Our target is a DUF3168 domain-containing protein from Paracoccaceae, possibly just one domain of the full protein. The site we're looking at is an alanine-rich helix near its N terminus, together with the flanking loops and the end of a later helix.

Here is the target: MSRPAFRAMARAALAADVRMSALTMISAWASNISASELPVIGVVTPQERSQAQTLEDFEKSTLLQIVVKRLGAEDLEDVLDADADAIEACIVAAFLQAGFRCLPEDTTFTLNGEGEQKIGTVLVSFRVTWFRSL

And here is the starting design, an 83-residue minibinder: SERVRKAFKMLYDEFLEAPPEDNGDFLLAGVAFLLLNGLDIPVLNDDGEFVSLEEAYREARGDPAKQERRFRNMYEAFLKAMQ

Predicted structure:
């Protein structure tokens, strides 16, 4: 499956999820997202690796990343943990249903700010493995 | 539900914007989406017969024009099921 179709399938899975559908879906990750636009969720496929298995067959390894950014307070880390859990569950289920091996890889949390006005980001990464024949 | 309807419309709109060589990938994504949401609905083929989602995907393999027709028929069937 091409990277555009992977992103589209991930977006649809997130939009159908009861928790994640509440966030505003952004079509591309932007560096200048204002606090008034939060919470947001985005899907990117920034990297794909190919390894020859035969002269005509390649194993593809696609990095799929889901990014959530939220404004919050004392409970923000717990909220982002719940986001990561929901993302993992719905993304793995969607890719399994399509017949792809999809494994969670890294989950990274970043918190910025002080007191009642923290900005938190969670990046949930998946490794999607598939094969392409020439 | 309204959430599922909006989500599948998103996928359909991305399919409509995709180049034809991606049609097979999008058709697979659409079939997977419907099955994941418990919507194993029949889809009309070129002969006017209703076939399963899996059969619609398999019989259209390698043919972008047929894949487009199947996705469009799948979307119409989905809209009727959501009435």
């Amino acid at each position: 499956m091409s990277r555009p179709a992977f992103r589209a399938m991930a977006r649809a899975a997130l939009a159908a999820d009861v928790r994640m559908s509440a966030l505003t879906m952004i079509s591309a990750w932007a560096s200048n997202i204002s606090a008034s636009e939060l919470p947001v969720i985005g899907v990117v496929t920034p990297q794909e690796r190919s390894q020859a298995q035969t002269l005509e067959d390649f194993e593809k390894s696609t990095l799929l990343q889901i990014v959530v950014k939220r404004l919050g307070a004392e409970d923000l880390e717990d909220v982002l943990d719940a986001d990561a859990d929901a993302i993992e569950a719905c993304i793995v289920a969607a890719f399994l249903q399509a017949g792809f091996r999809c494994l969670p890889e890294d989950t990274t949390f970043t918190l910025n700010g002080e007191g009642e006005q923290k900005i938190g980001t969670v990046l949930v990464s998946f490794r999607v493995t598939w094969f392409r024949s020439l | 539900s309204e959430r599922v309807r909006k989500a599948f419309k998103m996928l359909y709109d991305e399919f409509l914007e995709a180049p034809p060589e991606d049609n097979g990938d999008f058709l697979l994504a659409g079939v997977a989406f419907l099955l994941l949401n418990g919507l194993d609905i029949p889809v009309l083929n070129d002969d006017g017969e209703f076939v399963s989602l899996e059969e619609a995907y398999r019989e259209a393999r390698g043919d972008p024009a047929k894949q487009e027709r199947r996705f469009r028929n799948m979307y119409e069937a989905f809209l009727k099921a959501m009435q």

The binder's first helix lies along target Ala8, Ala12, Ala15 and Ala16, while its second reaches from target Met1 and Ser2 across to Ala93 and Ala94. Each variant is built on and compared with the best design so far, which I'll call the reference. All structures and binding outcomes here are computer predictions, not measurements.

## Variant 1: D22V, N23S and A32S

Let's talk about D22V, N23S and A32S. Binder Asp22, in a loop, only grazes target Ser2 and Pro4. In the binder's second helix, Asn23 has no lasting contact, and Ala32 rests against target Gln97 and Ala98. Together, the changes are predicted to help binding greatly, so this becomes the reference.

Val22 now sits against target Ser2, and Ser32 keeps alanine's partners. Binder Phe26 gains target Pro4, while binder Leu35 loses Gln97. A better-seated loop may be responsible, but we can't credit any single change.

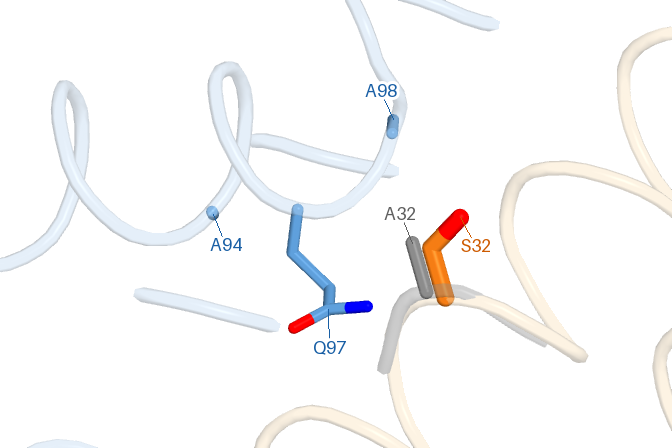
Here is A32S beside target Ala94, Gln97 and Ala98, with the old side chain gray, the new one orange and the target's residues blue. The close-ups each come from a single predicted structure, whose polar contacts are dashed; a bond that most other predictions lack is treated as absent in the text.

## Variant 2: F50Y

F50Y adds a hydroxyl to Phe50, which sits in the binder's second strand without consistently touching the target. With it applied, predicted binding is sharply reduced, and we keep the reference.

The binder can't be placed reliably, and the contacts don't explain why. Perhaps the hydroxyl disturbs its own fold.

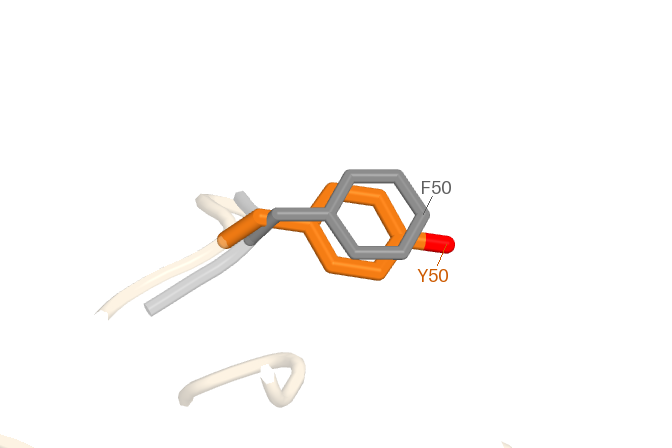
This is F50Y, with no target residue near enough to draw.

## Variant 3: P19E, V22E and F50E

What is modeled in this case is P19E, V22E and F50E. Of the binder's loop residues Pro19 and Val22 and strand residue Phe50, only Val22 steadily touches the target, at Ser2. The combination appears to impair predicted binding severely, so we set it aside.

No dependable binding arrangement emerges. Putting charges in place of three nonpolar residues could unsettle the loop, the fold or both.

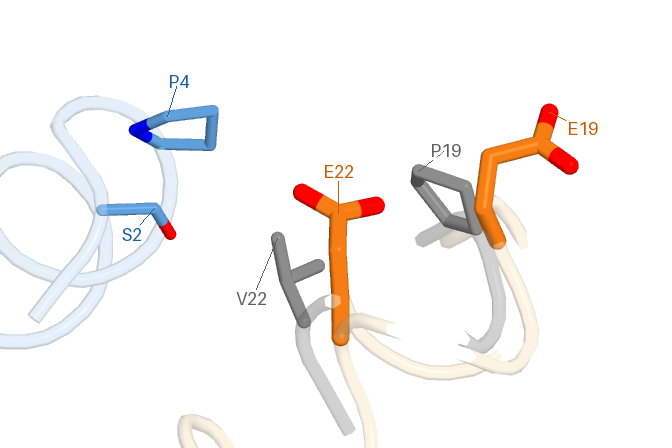
V22E and P19E are laid onto the reference's pose, near target Ser2 and Pro4.

## Variant 4: D25S, L28E and L36I

Let's talk about D25S, L28E and L36I, all in the binder's second helix. Asp25 touches target Met1 and hydrogen-bonds to Ser2, including its backbone. Leu28 meets target Met1 and Phe100, and Leu36 meets Ala93, Ala94 and Gln97. The set is predicted to hurt binding badly and is dropped.

The complex is too uncertain to read. Serine may fall short of aspartate's hydrogen bonds, and glutamate brings charge to a greasy patch, but the effects can't be separated.

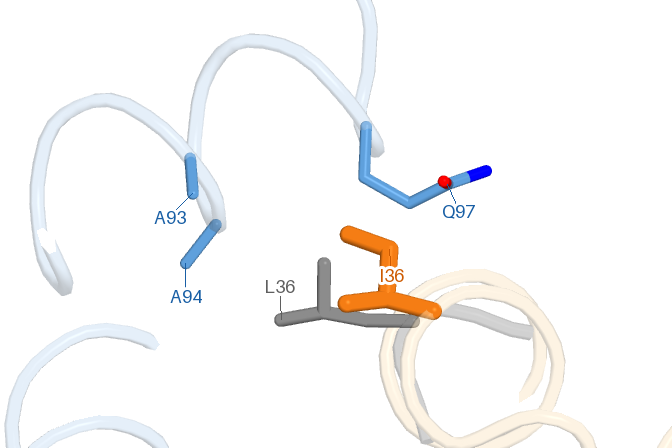
L36I is superimposed on the reference's pose, beside target Ala93, Ala94 and Gln97.

## Variant 5: F26A

F26A removes a ring from the binder's second helix, where Phe26 covers target Pro4, Ala5 and Ala8. With it applied, binding is expected to be greatly reduced, so phenylalanine stays.

The binder no longer has a clear position. Those small target residues probably need a broad hydrophobic partner, and a methyl group covers too little.

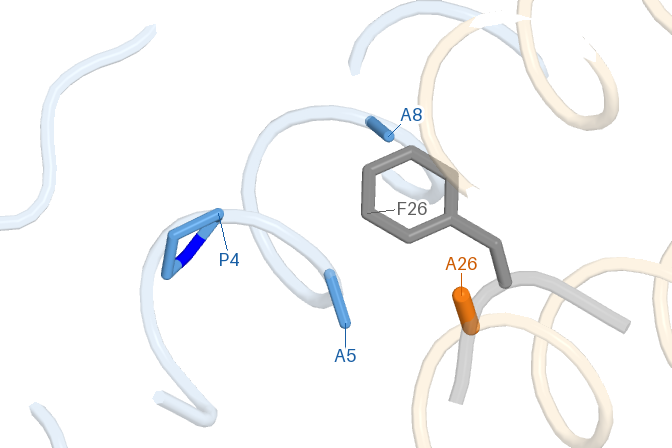
We see F26A with target Pro4, Ala5 and Ala8.

## Variant 6: A7Y

What is modeled here is A7Y, in the binder's first helix, where Ala7 nestles among target Ala12, Ala15 and Ala16. It appears to weaken predicted binding drastically, and the reference stands.

We get no trustworthy placement. Alanines facing alanines let helices approach closely, so a tyrosine ring likely forces them apart.

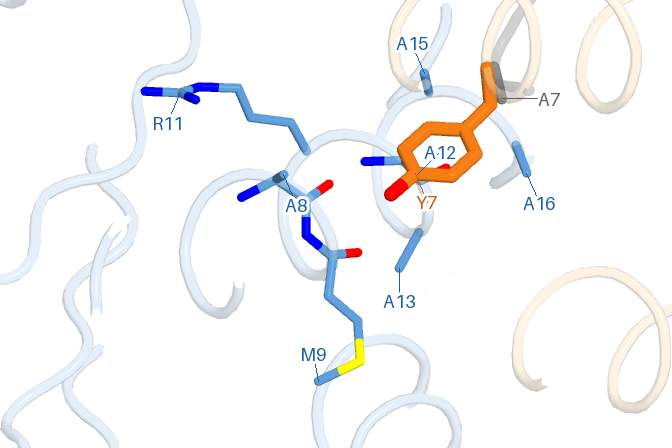
A7Y is laid onto the reference's pose, with target residues including Ala12, Ala15 and Ala16.

## Variant 7: A7I

Now let's talk about A7I, which replaces that same binder alanine facing target Ala12, Ala15 and Ala16. It is predicted to hurt binding severely and isn't kept.

Again the binder's position is unresolved. Isoleucine is smaller than tyrosine and wholly nonpolar, which suggests the trouble is space rather than polarity.

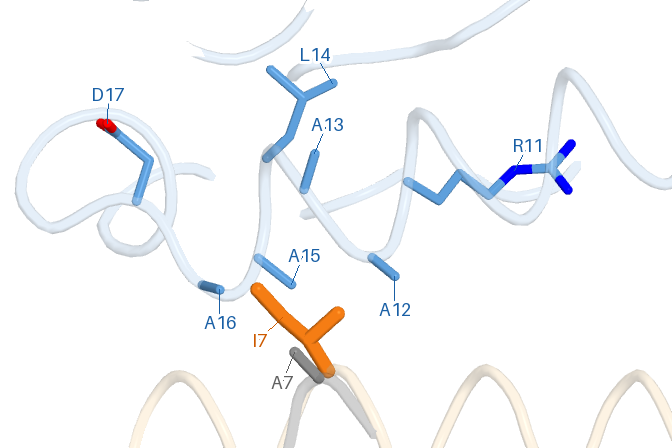
A7I is overlaid on the reference's pose, along target Arg11 through Asp17.

## Variant 8: L28Y

L28Y puts an aromatic ring in the binder's second helix, where Leu28 lies against target Met1 and Phe100. With it applied, computed binding is much reduced, so we retain leucine.

The binder shifts, and Tyr28 finds no steady partner. Binder Ser32 also loses target Gln97, and binder Leu36 loses Ala93. The rigid, polar-tipped ring probably can't fit where leucine does.

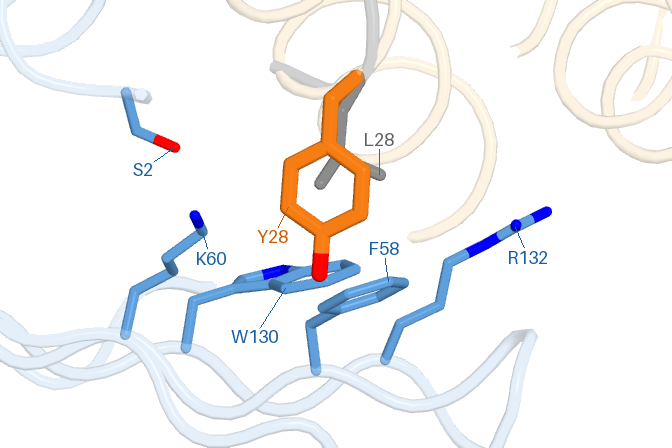
For L28Y, the old binder is laid onto the new pose, with target Ser2, Phe58, Lys60, Trp130 and Arg132.

## Variant 9: L28G

What is modeled in this case is L28G, removing the binder side chain that touches target Met1 and Phe100. It appears to impair predicted binding, though less dramatically than tyrosine, and the reference holds.

Gly28 makes no persistent contact. Leucine's hydrophobic fit seems to be what both replacements lack, and glycine may also loosen the helix.

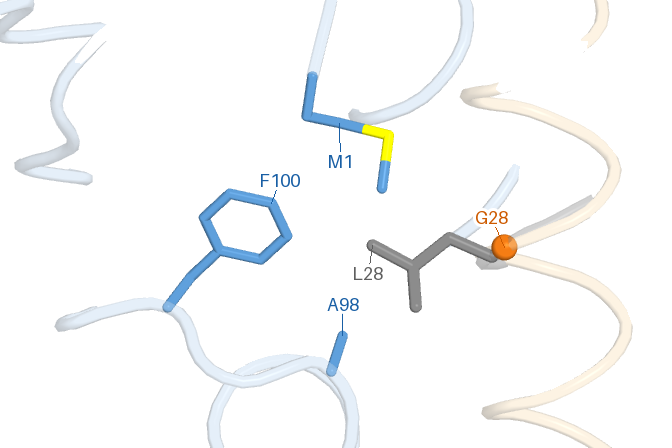
Here is L28G near target Met1, Ala98 and Phe100.

## Variant 10: V22T, F33I and L36Y

Let's talk about V22T, F33I and L36Y. Binder Val22 touches target Ser2. In the second helix, Phe33 covers target Ala12 and Ala16, and Leu36 meets Ala93, Ala94 and Gln97. The trio is predicted to hurt binding heavily, and none is carried forward.

No reliable complex forms in the prediction. Isoleucine may cover the alanines poorly, or tyrosine may crowd its neighbors, but we can't assign the blame.

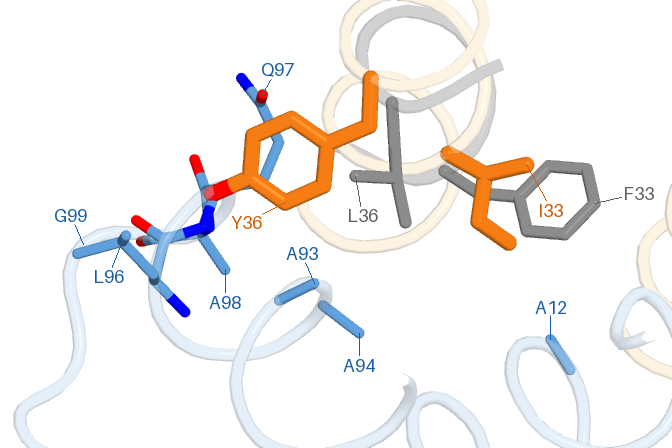
L36Y and F33I are laid onto the reference's pose, with target residues including Ala12, Ala93, Ala94 and Gln97.

## Variant 11: E59Q

E59Q removes a negative charge from the binder's third helix, where Glu59 has no regular contact with the target. With it applied, predicted binding is enhanced, and this becomes the reference.

Gln59 has no regular contact either, so the interface doesn't explain the gain. An effect on the binder's charge balance or fold is possible.

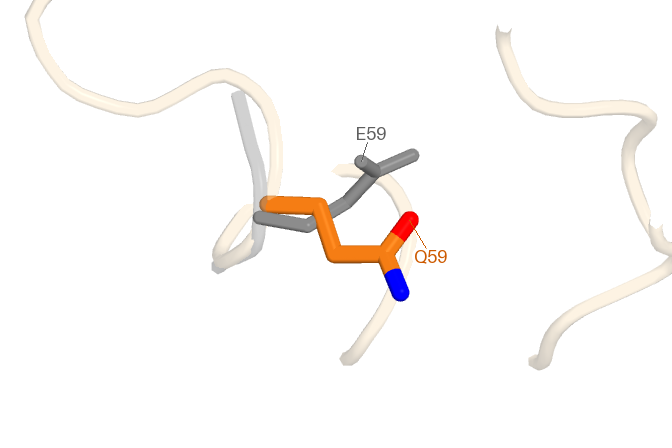
This is E59Q, with no target residue close enough to show.

## Variant 12: S32M

What is modeled here is S32M, in the binder's second helix, where Ser32 adjoins target Gln97 and Ala98. It appears to impair predicted binding greatly, so serine stays.

The new contacts can't be determined. Both alanine and serine fit at this spot, so methionine is probably too long.

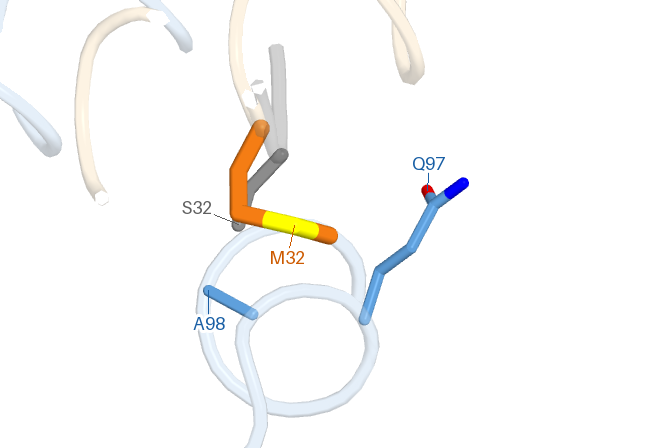
We see S32M beside target Gln97 and Ala98.

## Variant 13: A29Y

Let's talk about A29Y, also in the binder's second helix, where Ala29 sits against target Met9. It is predicted to hurt binding badly, and we keep the reference.

The binder finds no convincing seat. The target's methionine likely fills this space already, leaving no room for a ring.

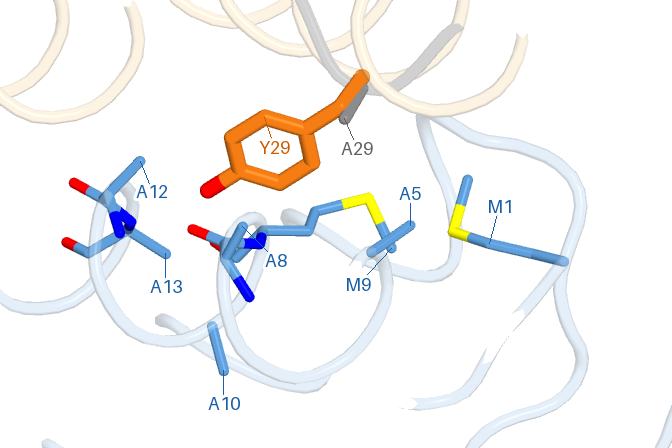
A29Y is superimposed on the reference's pose, among target residues including Ala5, Ala8, Met9 and Ala12.

## Variant 14: E14Y, V22F and L36I

Here we have E14Y, V22F and L36I. Glu14, in the binder's first helix, touches target Ala8 and forms a salt bridge with Arg11. Binder Val22 meets target Ser2, and Leu36 meets Ala93, Ala94 and Gln97. With these applied, modeled binding is steeply reduced, and we drop them.

The arrangement is left uncertain. Tyrosine can't form the salt bridge, a plausible cost. L36I has now appeared in two unfavorable sets, but we haven't seen it alone.

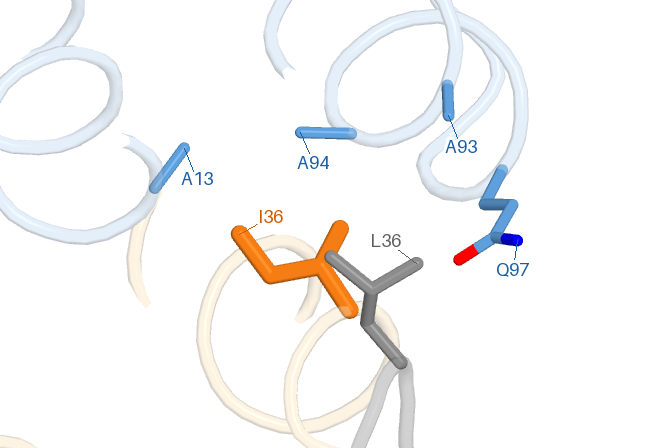
Here is L36I with target Ala13, Ala93, Ala94 and Gln97.

## Variant 15: A7W

What is modeled in this case is A7W, at the binder alanine that meets target Ala12, Ala15 and Ala16. It appears to impair predicted binding severely, so alanine remains.

There is no credible placement. Tryptophan joins tyrosine and isoleucine in suggesting that this gap is too narrow for bulk of any shape.

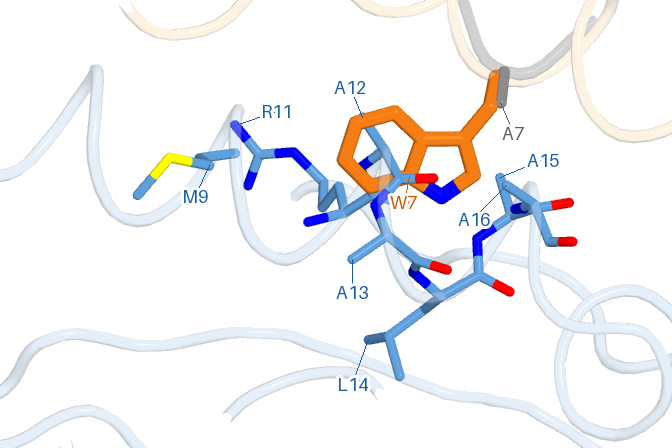
A7W is laid onto the reference's pose, with target residues including Ala12, Ala15 and Ala16.

## Variant 16: A29V

Let's talk about A29V, which adds two methyl groups where binder Ala29 touches target Met9. It is predicted to hurt binding greatly and isn't adopted.

Val29 keeps Met9 and even reaches target Ala5, so extra contact needn't mean a better fit. As with tyrosine, crowding is a likely cause, and valine's branching also suits helices less well.

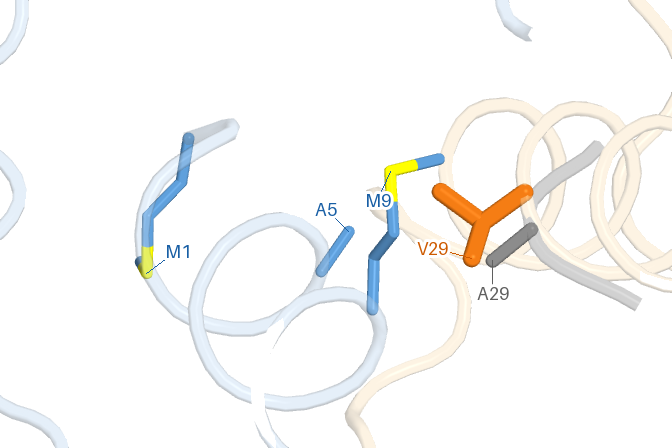
We see A29V beside target Met1, Ala5 and Met9.

## Variant 17: R3V, D25F and L36Y

This variant combines R3V, D25F and L36Y. Arg3, in the binder's first helix, hydrogen-bonds to the backbone of target Ala16 and touches Val18 and Ser21. Binder Asp25 hydrogen-bonds to target Ser2 and touches Met1, while Leu36 meets Ala93, Ala94 and Gln97. With all three applied, predicted binding is greatly reduced, and the reference stands.

The binder can't be positioned with confidence. Valine and phenylalanine side chains can't make those hydrogen bonds, which may matter, though no change is isolated.

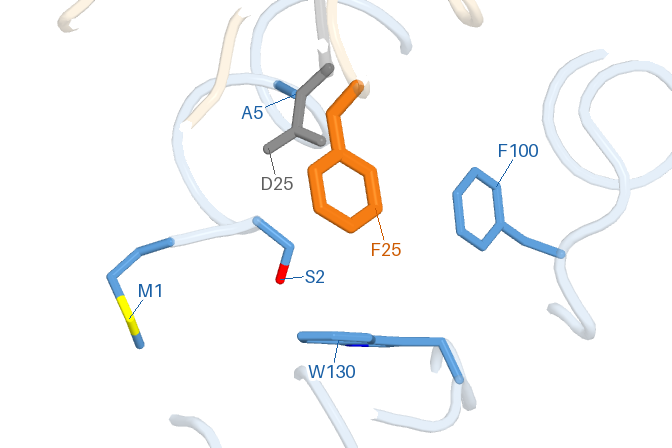
Here is D25F with target Met1, Ser2, Ala5, Phe100 and Trp130.

## What this target wants

The best design overall is variant 11, carrying D22V, N23S, A32S and E59Q. It is predicted to bind far better than the start, with a confidently modeled interface.

Here is its sequence: SERVRKAFKMLYDEFLEAPPEVSGDFLLAGVSFLLLNGLDIPVLNDDGEFVSLEEAYRQARGDPAKQERRFRNMYEAFLKAMQ

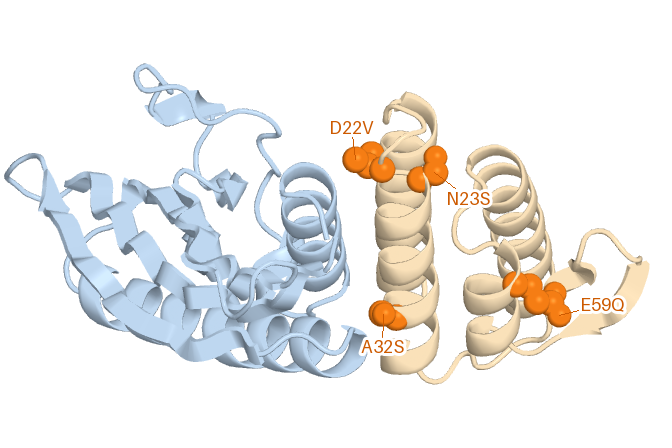
In the whole final complex, the target is pale blue, the binder is pale orange, and side chains that differ from the start are orange spheres.

The predictions favor small binder residues where the proteins approach closely. That means alanine at 7, facing target Ala12, Ala15 and Ala16, alanine at 29 against Met9, and something serine-sized at 32, beside Gln97 and Ala98. They favor larger hydrophobic side chains where there is surface to cover, with binder Phe26 over target Pro4, Ala5 and Ala8, and Leu28 against Met1 and Phe100. Binder Met10, Leu11, Val22, Phe33 and Leu36 complete the modeled packing, though none is tested alone.

Around that core, the favored design keeps its polar anchors: binder Arg3 to the backbone of target Ala16, Glu14 to target Arg11, and Asp25 to target Ser2. The evidence for these comes only from modeled contacts and combined changes. Away from the interface, the predictions prefer phenylalanine at binder position 50 and glutamine at 59.

What they advise against is adding bulk at binder positions 7, 29 or 32, stripping the side chain from 26 or 28, or trading Leu28 for tyrosine.